Substitutions in a helical minibinder against a spider MATH domain

This site posed a mixed chemical problem. Its proline-rich loops offered mostly nonpolar surface and backbone carbonyls, while the neighboring strands exposed a tryptophan, aliphatic side chains and positively charged arginines. The target was a MATH domain-containing protein from Araneidae, possibly a single domain of it, and the binder was a 63-residue minibinder rich in lysine and arginine. All structures here were modeled, so every effect on binding is a prediction and none was measured.

Target sequence: MSSGATPTVTARKEKISNGHNVHYRLTVPNIHTLQAWPFAQTYRTNCQDLPSSWRFEMTFHGMAQDSSVSFSFFLKRKKSKNSIVNGALFRATVWVAFTTVNGSPIFPPTVFSKDILSPGEEILKSVETIPPLSDMGQFLGQELVVEISIMIRFCHTEG

Starting binder: MSLKSLIKYLLRQFIKIIKEASKQPPKNKKRIFKFLERLLKTLLFLLKEEIEDERRRRRRRRR

Computed backbone of the complex, before any changes:
């Protein structure tokens, strides 16, 4: 009857002045769950002007003896069937934050971007030795929240 | 969440953590300062992004 707890994911999309944003809130039962269950999502902006599609992946590589952690983040732009859309260039910005369920920070956030992304182009960001704010012993068996924001800009003009 | 809102949030967290760090024993301060170093790098990156976005907005308004 027992199954392992699985992460829960909520997504909230929004249009911003010159682009689109998605915010994923991933709740995991403990940090080791991330090792067994890498996070992956396909994000479609559904822009009325220049729609785009993106593949995002986050991989947890483990925790060192000093409680520092390592992650890899991957964002890839997918090809569109519409050739006009494939010729458009976007700026993609990703930020990732790690908190307790109460919103207290655990690890410092990670941010990265790339200004020009043709279809098939990708960003791979490896972040090593990410220090925790406090002793991780108190977090090993506790829920944590990963907040992920993907911002795709310049698909439309300010309206 | 806008870049400005995220920057404001992270700056408040940075200040809060510095204040709490002053109350910590020496063994904890090194870890906290390493955390703050990474947070500061993130803040500087986001500020650079916001400055570039504002410059693009000003160029569009002039046209």
């Amino acid at each position: 009857m027992s199954s392992g707890a699985t992460p829960t994911v909520t997504a909230r999309k929004e249009k911003i002045s010159n682009g689109h944003n998605v915010h994923y809130r991933l709740t995991v039962p403990n940090i080791h769950t991330l090792q067994a269950w890498p996070f992956a999502q396909t994000y479609r902006t559904n822009c009325q002007d220049l729609p785009s599609s993106w593949r995002f992946e986050m991989t947890f590589h483990g925790m060192a003896q000093d409680s520092s952690v390592s992650f890899s983040f991957f964002l890839k732009r997918k090809k569109s069937k519409n050739s006009i859309v494939n010729g458009a260039l976007f700026r993609a910005t990703v930020w990732v934050a790690f908190t307790t369920v109460n919103g207290s920070p655990i690890f410092p956030p990670t941010v990265f971007s790339k200004d020009i992304l043709s279809p098939g182009e990708e960003i791979l960001k490896s972040v090593e030795t990410i220090p925790p704010l406090s002793d991780m012993g108190q977090f090993l068996g506790q829920e944590l929240v990963v907040e992920i924001s993907i911002m795709i800009r310049f698909c439309h003009t300010e309206g | 969440m806008s870049l400005k809102s995220l920057i404001k949030y992270l700056l408040r967290q940075f200040i809060k953590i510095i204040k709490e760090a002053s109350k910590q024993p020496p063994k904890n301060k090194k870890r906290i300062f390493k955390f703050l170093e990474r947070l500061l790098k993130t803040l500087l990156f986001l500020l650079k992004e916001e400055i570039e976005d504002e410059r693009r907005r000003r160029r569009r308004r002039r046209r």

In the starting model, the binder's first helix lay against the target's Trp95, Pro105 and Pro109. Its second helix ran from the target loop around Pro131, past Val111, to Arg91 and Arg153. Each candidate was made from and compared with the reference, meaning the best design up to that point. All substitutions were in the binder.

Candidate 1. Carrying Gln13Phe + Leu46Trp, the binder was predicted to attach much less firmly. In the reference, Gln13 only grazed the target's Pro105, and Leu46 only grazed Val111. The candidate could not be placed reliably, so its new contacts were unknown. The large rings may have needed more room than was available, but their effects were not separated.

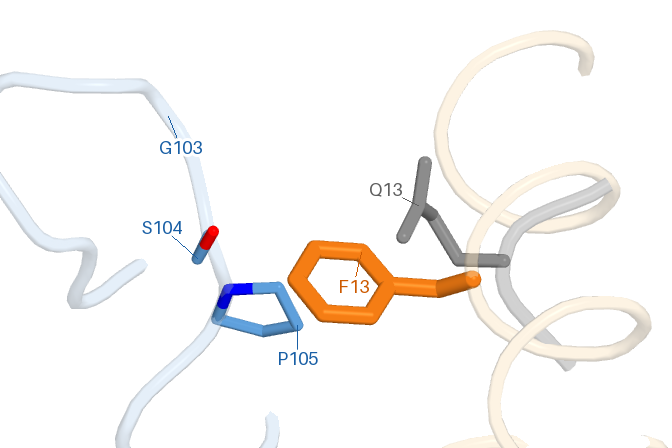
Gln13Phe near target Gly103, Ser104 and Pro105, overlaid on the reference pose, with the old side chain gray, the new one orange and target residues blue. Throughout, dashed lines are the polar contacts of just the one model drawn; a bond that most other predictions lack is treated as absent in the text.

Candidate 2. As a result of Glu52Lys + Arg56Leu, computed affinity decreased. Glu52 had been at the edge of contact with the target's Arg91, and lysine put a like charge there. Leu56 removed another positive charge from near Arg91 but gave up contact with Phe154. The binder's Phe35 and Arg38 also lost part of their hold on the target loop from Thr129 to Pro132. Repulsion at position 52 was a plausible contributor.

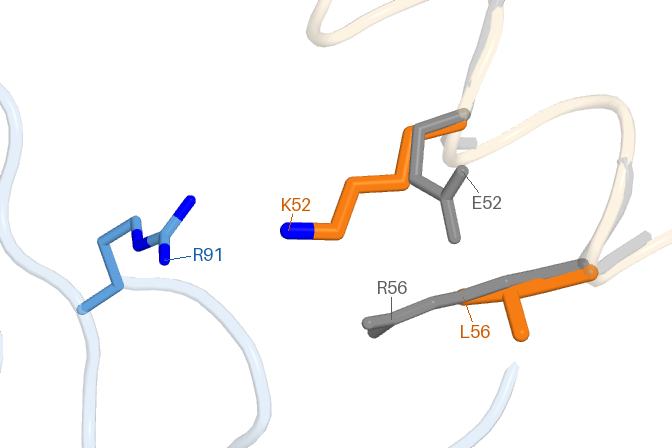
Arg56Leu + Glu52Lys near target Arg91, with the old binder overlaid on the new pose.

Candidate 3. The Thr42Ala + Arg56Tyr mutant was expected to bind about as avidly as the reference. Ala42 rested against the target's Pro109 but lacked threonine's hydrogen bond to that backbone and its contact with Val111. Tyr56 lay against Asn18 instead of Phe154. Neither the hydroxyl nor the Phe154 contact appeared essential, although opposing effects could have canceled.

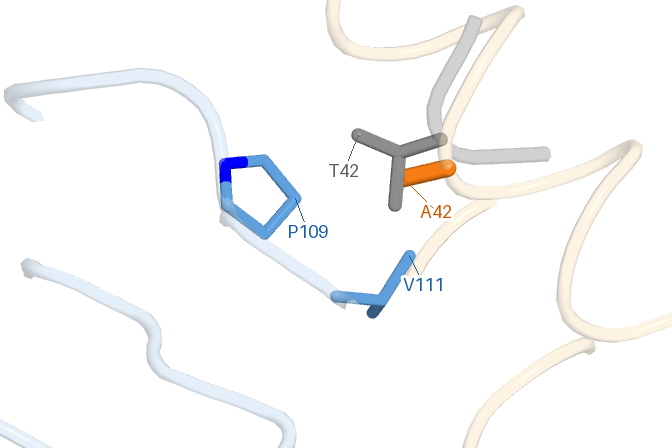
Thr42Ala beside target Pro109 and Val111.

Candidate 4. With Leu39Lys + Arg60Asn, the binder was predicted to attach far more weakly. Leu39 had covered the target's Pro109, and Arg60 had touched Thr157. No dependable pose emerged. A charged amine is costly to bury against a proline ring, making Lys39 the likelier cause, though it was not tested alone.

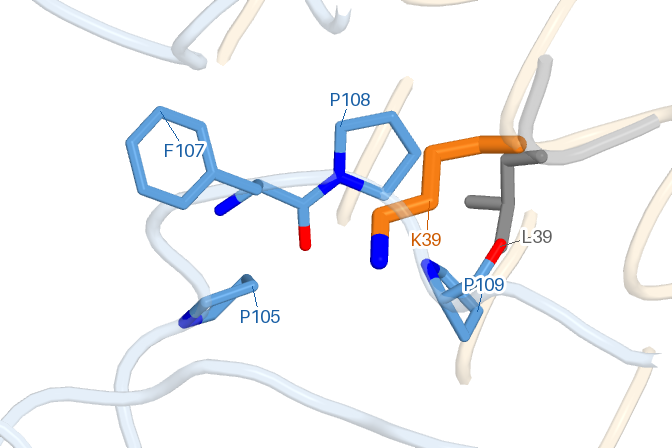
Leu39Lys near target Pro105, Phe107, Pro108 and Pro109, overlaid on the reference pose.

Candidate 5. As a result of Leu6Met, predicted affinity increased, and this candidate became the reference. Both side chains lay against the target's Trp95, but flexible methionine, with its polarizable sulfur, may have fitted the indole better. Elsewhere, the binder's Met1 moved its backbone hydrogen bond from Glu14 to Asn21, Gln13 settled against Pro105, and Lys34 reached Ile130, while Arg31 and Phe35 lost contact with Pro132. The gain belonged to this substitution, though it may have arisen partly from that wider adjustment.

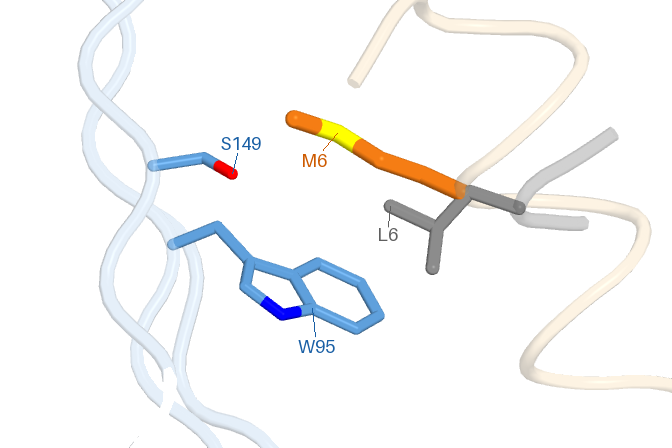
Leu6Met beside target Trp95 and Ser149.

Candidate 6. The Ile17Lys + Arg38Lys + Leu39Ile + Asp53Thr mutant was expected to bind much less avidly than the reference. Ile17 had met the target's Pro105, Arg38 had met Pro108 and Ile130, and Leu39 had covered Pro108 and Pro109. Asp53 had formed a salt bridge with Arg153. The candidate's position was too uncertain to read. Adding charge at a nonpolar contact and removing it from an ion pair were both plausible costs.

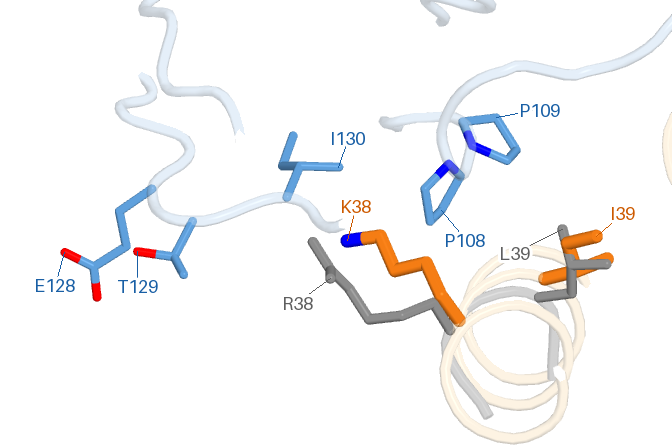
Arg38Lys + Leu39Ile near target Pro108, Pro109, Glu128, Thr129 and Ile130.

Candidate 7. Carrying Met1Arg + Leu39Ile + Glu49Asn + Arg56Tyr, the binder was predicted to attach far less firmly. Glu49 had formed salt bridges with the target's Arg91 and Arg153 and a hydrogen bond with Ser113, and shorter, neutral asparagine could not replace that charge pairing. Met1 had touched Trp95, Leu39 the Pro108 and Pro109 rings, and Arg56 Phe154. Without a trustworthy pose, the loss could not be assigned, although tyrosine at position 56 had been tolerated earlier.

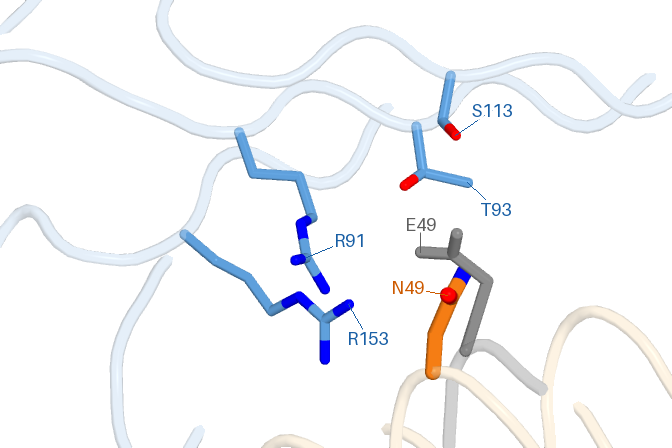
Glu49Asn near target Arg91, Thr93, Ser113 and Arg153.

Candidate 8. With Ile17Met + Arg31Leu + Phe45Ala + Glu49Leu, computed affinity fell sharply. Phe45 had spanned the target's Val111, Phe112 and Ser113, whereas alanine only brushed Val111. Leu49 touched Ser113 but could not pair with the arginines. Met17 shifted from Pro105 to Leu133, and Leu31 settled against Pro131. The binder's Glu52 gained a salt bridge with Arg91, and Thr42 a hydrogen bond to the Pro109 backbone, but these apparently did not offset the losses along the strands.

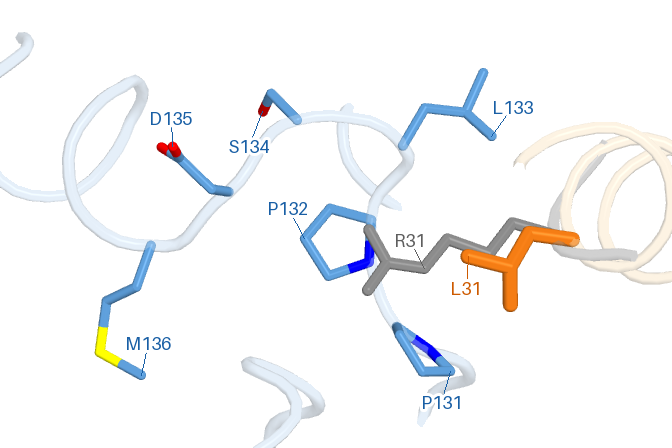
Arg31Leu beside the target segment from Pro131 to Met136.

Candidate 9. The Ser2Asp + Leu10Val mutant was expected to bind more avidly and became the reference. Ser2 had only skimmed the target's Glu14 and Met151, while Asp2 lay against Ile16. The smaller Val10 kept contact with Trp95 but no longer reached Pro109. The binder's Ile32, Phe35 and Leu39 also lost some loop contacts, so the contacts did not readily explain the gain. Aspartate can stabilize the start of a helix, but neither substitution was tested separately.

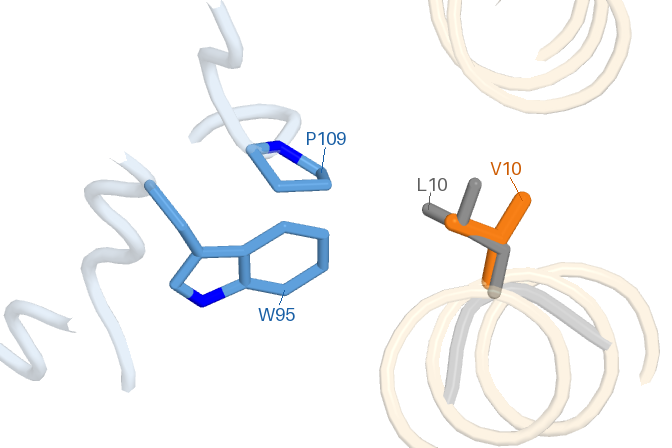
Leu10Val beside target Trp95 and Pro109.

Candidate 10. Carrying Arg56Tyr + Arg60Gly, the binder was predicted to attach about as firmly as before. In this reference, Arg56 formed a salt bridge with the target's Asp115 but also sat near the like charge of Arg91. Tyrosine gave up both the attraction and the repulsion while staying against Phe154, possibly an even trade. Gly60 lost only a marginal contact with Thr157.

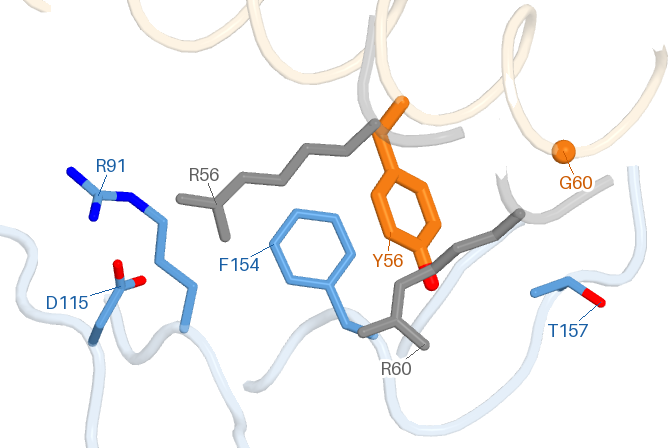
Arg56Tyr + Arg60Gly near target Arg91, Asp115, Phe154 and Thr157.

Candidate 11. After Lys34Arg, computed affinity held roughly level. Arginine lay more fully against the target's Ile130 than lysine had, while the binder's Met1 lost its backbone hydrogen bond to Asn21. The added contact brought no evident net benefit, and the reference was kept.

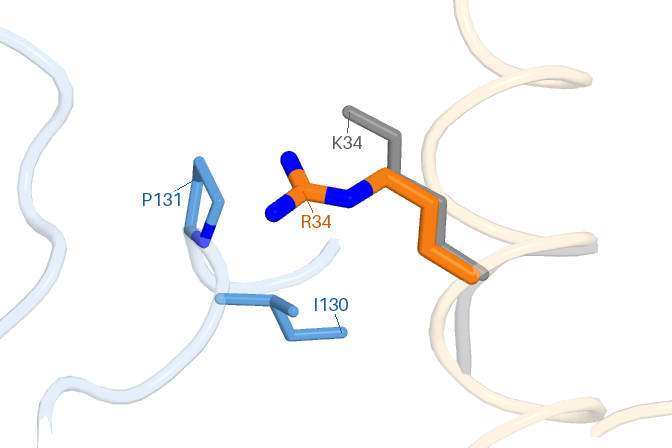
Lys34Arg beside target Ile130 and Pro131.

Candidate 12. The Arg57His mutant was expected to bind much as the reference did. Arg57 had only brushed the target's Ser17, and histidine found no lasting partner. This part of the arginine-rich tail appeared to contribute little.

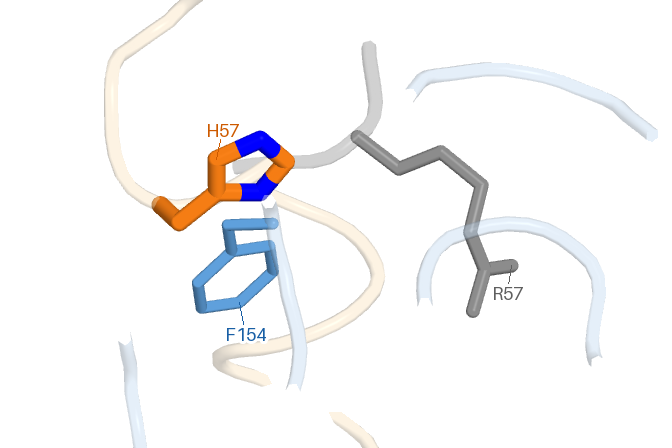
Arg57His near target Phe154, with the old binder overlaid on the new pose.

Candidate 13. With Met6His + Phe45Leu + Glu49Tyr + Asp53Glu, the binder was predicted to attach much more weakly. His6 stayed against the target's Trp95, but the binder's first residues lost contacts with Trp95, Ile16 and Met151. Leu45 hardly reached Val111. Tyr49 covered Val111 through Ser113 and hydrogen-bonded to the Ser113 backbone, giving up glutamate's salt bridges. Glu53 kept its hydrogen bond to Asn18 and paired with both Arg91 and Arg153. Engaging those arginines from another position was thus not enough to rescue this combination.

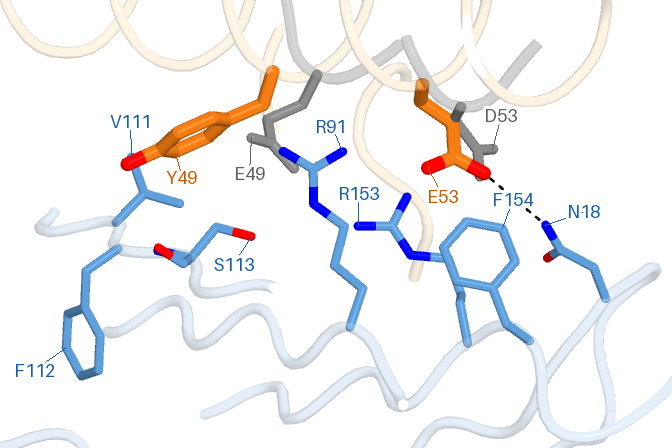
Glu49Tyr + Asp53Glu near target Asn18, Arg91, Val111, Phe112, Ser113, Arg153 and Phe154.

Candidate 14. As a result of Arg31Glu + Lys34Val + Phe35Leu + Glu49Tyr, predicted affinity dropped steeply. Phe35 had nestled among the target's Pro105, Phe107, Pro108, Ile130 and Leu133, Arg31 had hydrogen-bonded to the Pro132 backbone, and Lys34 had grazed Ile130. None of their replacements held a stable contact. The binder adopted a different pose, with Tyr49 far from the arginines, against Pro108 and Pro131 through Leu133. Removing an aromatic anchor and a charged anchor together may have released the helix from its original position.

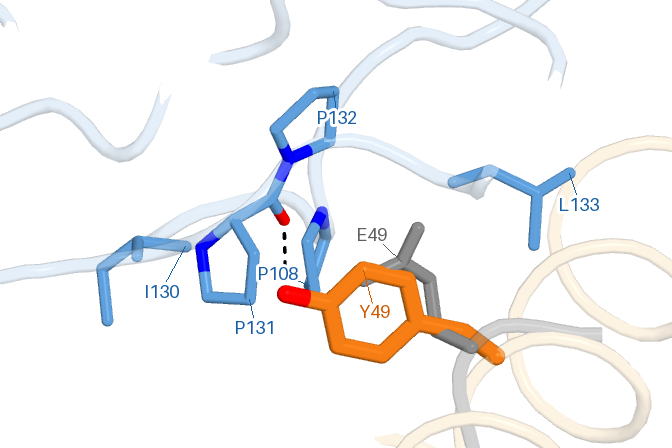
Glu49Tyr near target Pro108 and Ile130 through Leu133, with the old binder overlaid on the new pose.

Candidate 15. The Arg60Gly mutant was expected to bind about as avidly as the reference. Only a faint contact with the target's Thr157 disappeared. This suggested that the tail side chain was dispensable, and that Arg56Tyr had also been close to neutral in candidate 10.

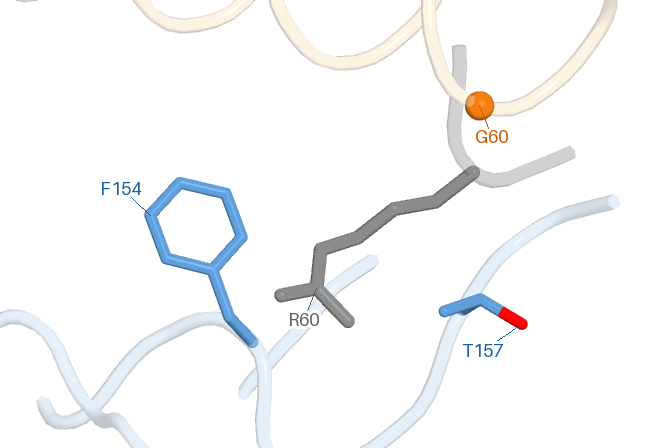
Arg60Gly near target Phe154 and Thr157.

Candidate 16. Carrying Tyr9Glu + Lys16Tyr + Lys34Arg + Arg56Tyr, the binder was predicted to attach more firmly, and it became the reference. Lys16 had hydrogen-bonded to the backbone of the target's Gly103. Tyr16 instead hydrogen-bonded to Ser104 and lay against Ser104 and Pro105, while the binder's Arg12 took over the bond to Gly103. Glu9 kept contact with Trp95 but not Ala97, Arg34 met Ile130, and Tyr56 stayed on Phe154. Elsewhere, Phe35 lost Leu133 and Arg38 lost Ile130. Since the substitutions at 34 and 56 had looked neutral earlier, those at 9 and 16 were the likelier contributors. A tyrosine ring suits a proline surface, but its share was not isolated.

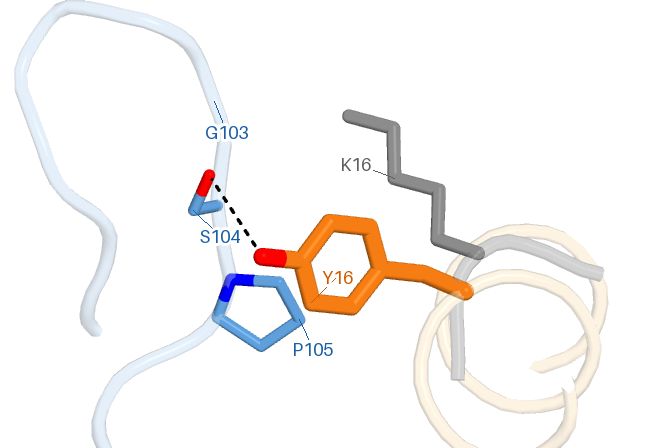
Lys16Tyr beside target Gly103, Ser104 and Pro105.

Candidate 17. With Thr42Val, computed affinity was essentially unchanged. Thr42 now lay only at the fringe of the target's Trp95, Pro109 and Val111, and the similarly shaped valine rested against Pro109. As with alanine earlier, the position seemed not to need a hydroxyl.

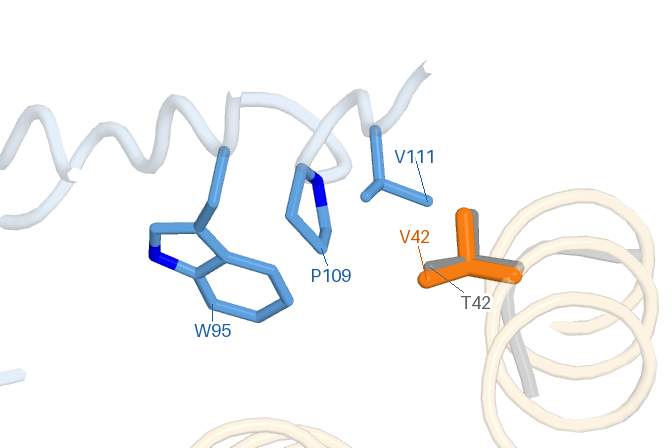
Thr42Val among target Trp95, Pro109 and Val111.

Candidate 18. The Lys4Arg + Arg34Asn + Lys41Glu + Thr42Val mutant was expected to bind about as well as the reference. Positions 4 and 41 had no sustained target contact before or after, which probably explained why even a charge reversal was tolerated. Asn34 still met the target's Ile130, and Val42 again met Pro109.

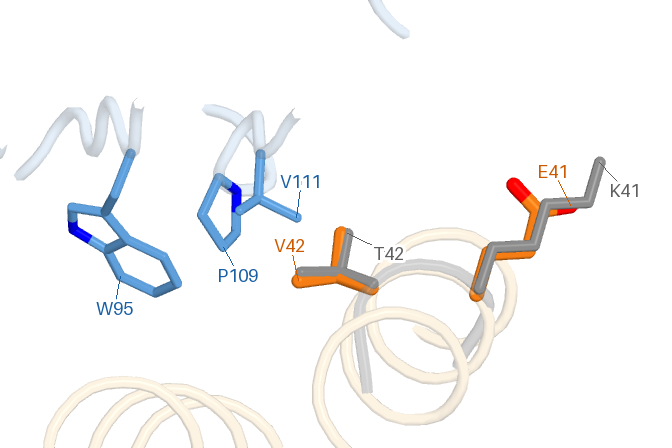
Thr42Val + Lys41Glu near target Trp95, Pro109 and Val111.

The best design overall was candidate 16, which carried Ser2Asp + Leu6Met + Tyr9Glu + Leu10Val + Lys16Tyr + Lys34Arg + Arg56Tyr. It was predicted to bind far better than the starting design, and its interface was modeled with confidence.

Final binder: MDLKSMIKEVLRQFIYIIKEASKQPPKNKKRIFRFLERLLKTLLFLLKEEIEDERYRRRRRRR

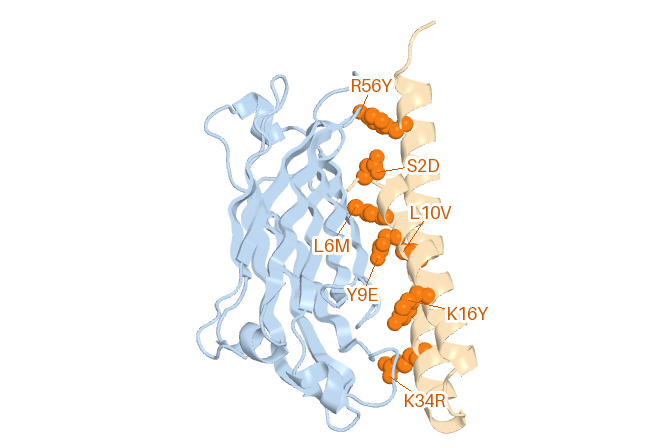
The final complex, with the target pale blue, the binder pale orange and side chains that differ from the start shown as orange spheres.

The predictions favored a binder that matched each part of the site in turn. The target's Trp95 was covered by the binder's Met1, Met6, Glu9 and Val10, with methionine preferred to leucine at position 6, the only gain traced to a single substitution. The proline-rich loops were served by an aromatic ring at 35, leucine at 39, a nonpolar residue at 17 and arginine at 38, with tyrosine at 16 and arginine at 12 adding hydrogen bonds. The strand from Val111 to Ser113 was best covered by phenylalanine at 45. The target's Arg91 and Arg153 favored carboxylates, Glu49 reaching both and Asp53 supporting it at Arg153. Every candidate that replaced Glu49 fared much worse, although each also carried other substitutions.

Positions 4, 34, 41, 42, 57 and 60 tolerated the changes tried, and 56 accepted tyrosine. The predictions argued against neutralizing Glu49, shrinking Phe35 or Phe45, putting lysine at 17, 39 or 52, pairing large rings at 13 and 46, and possibly even swapping Leu39 for isoleucine. These cautions all came from combined substitutions, so they applied more securely to the combinations than to any one residue.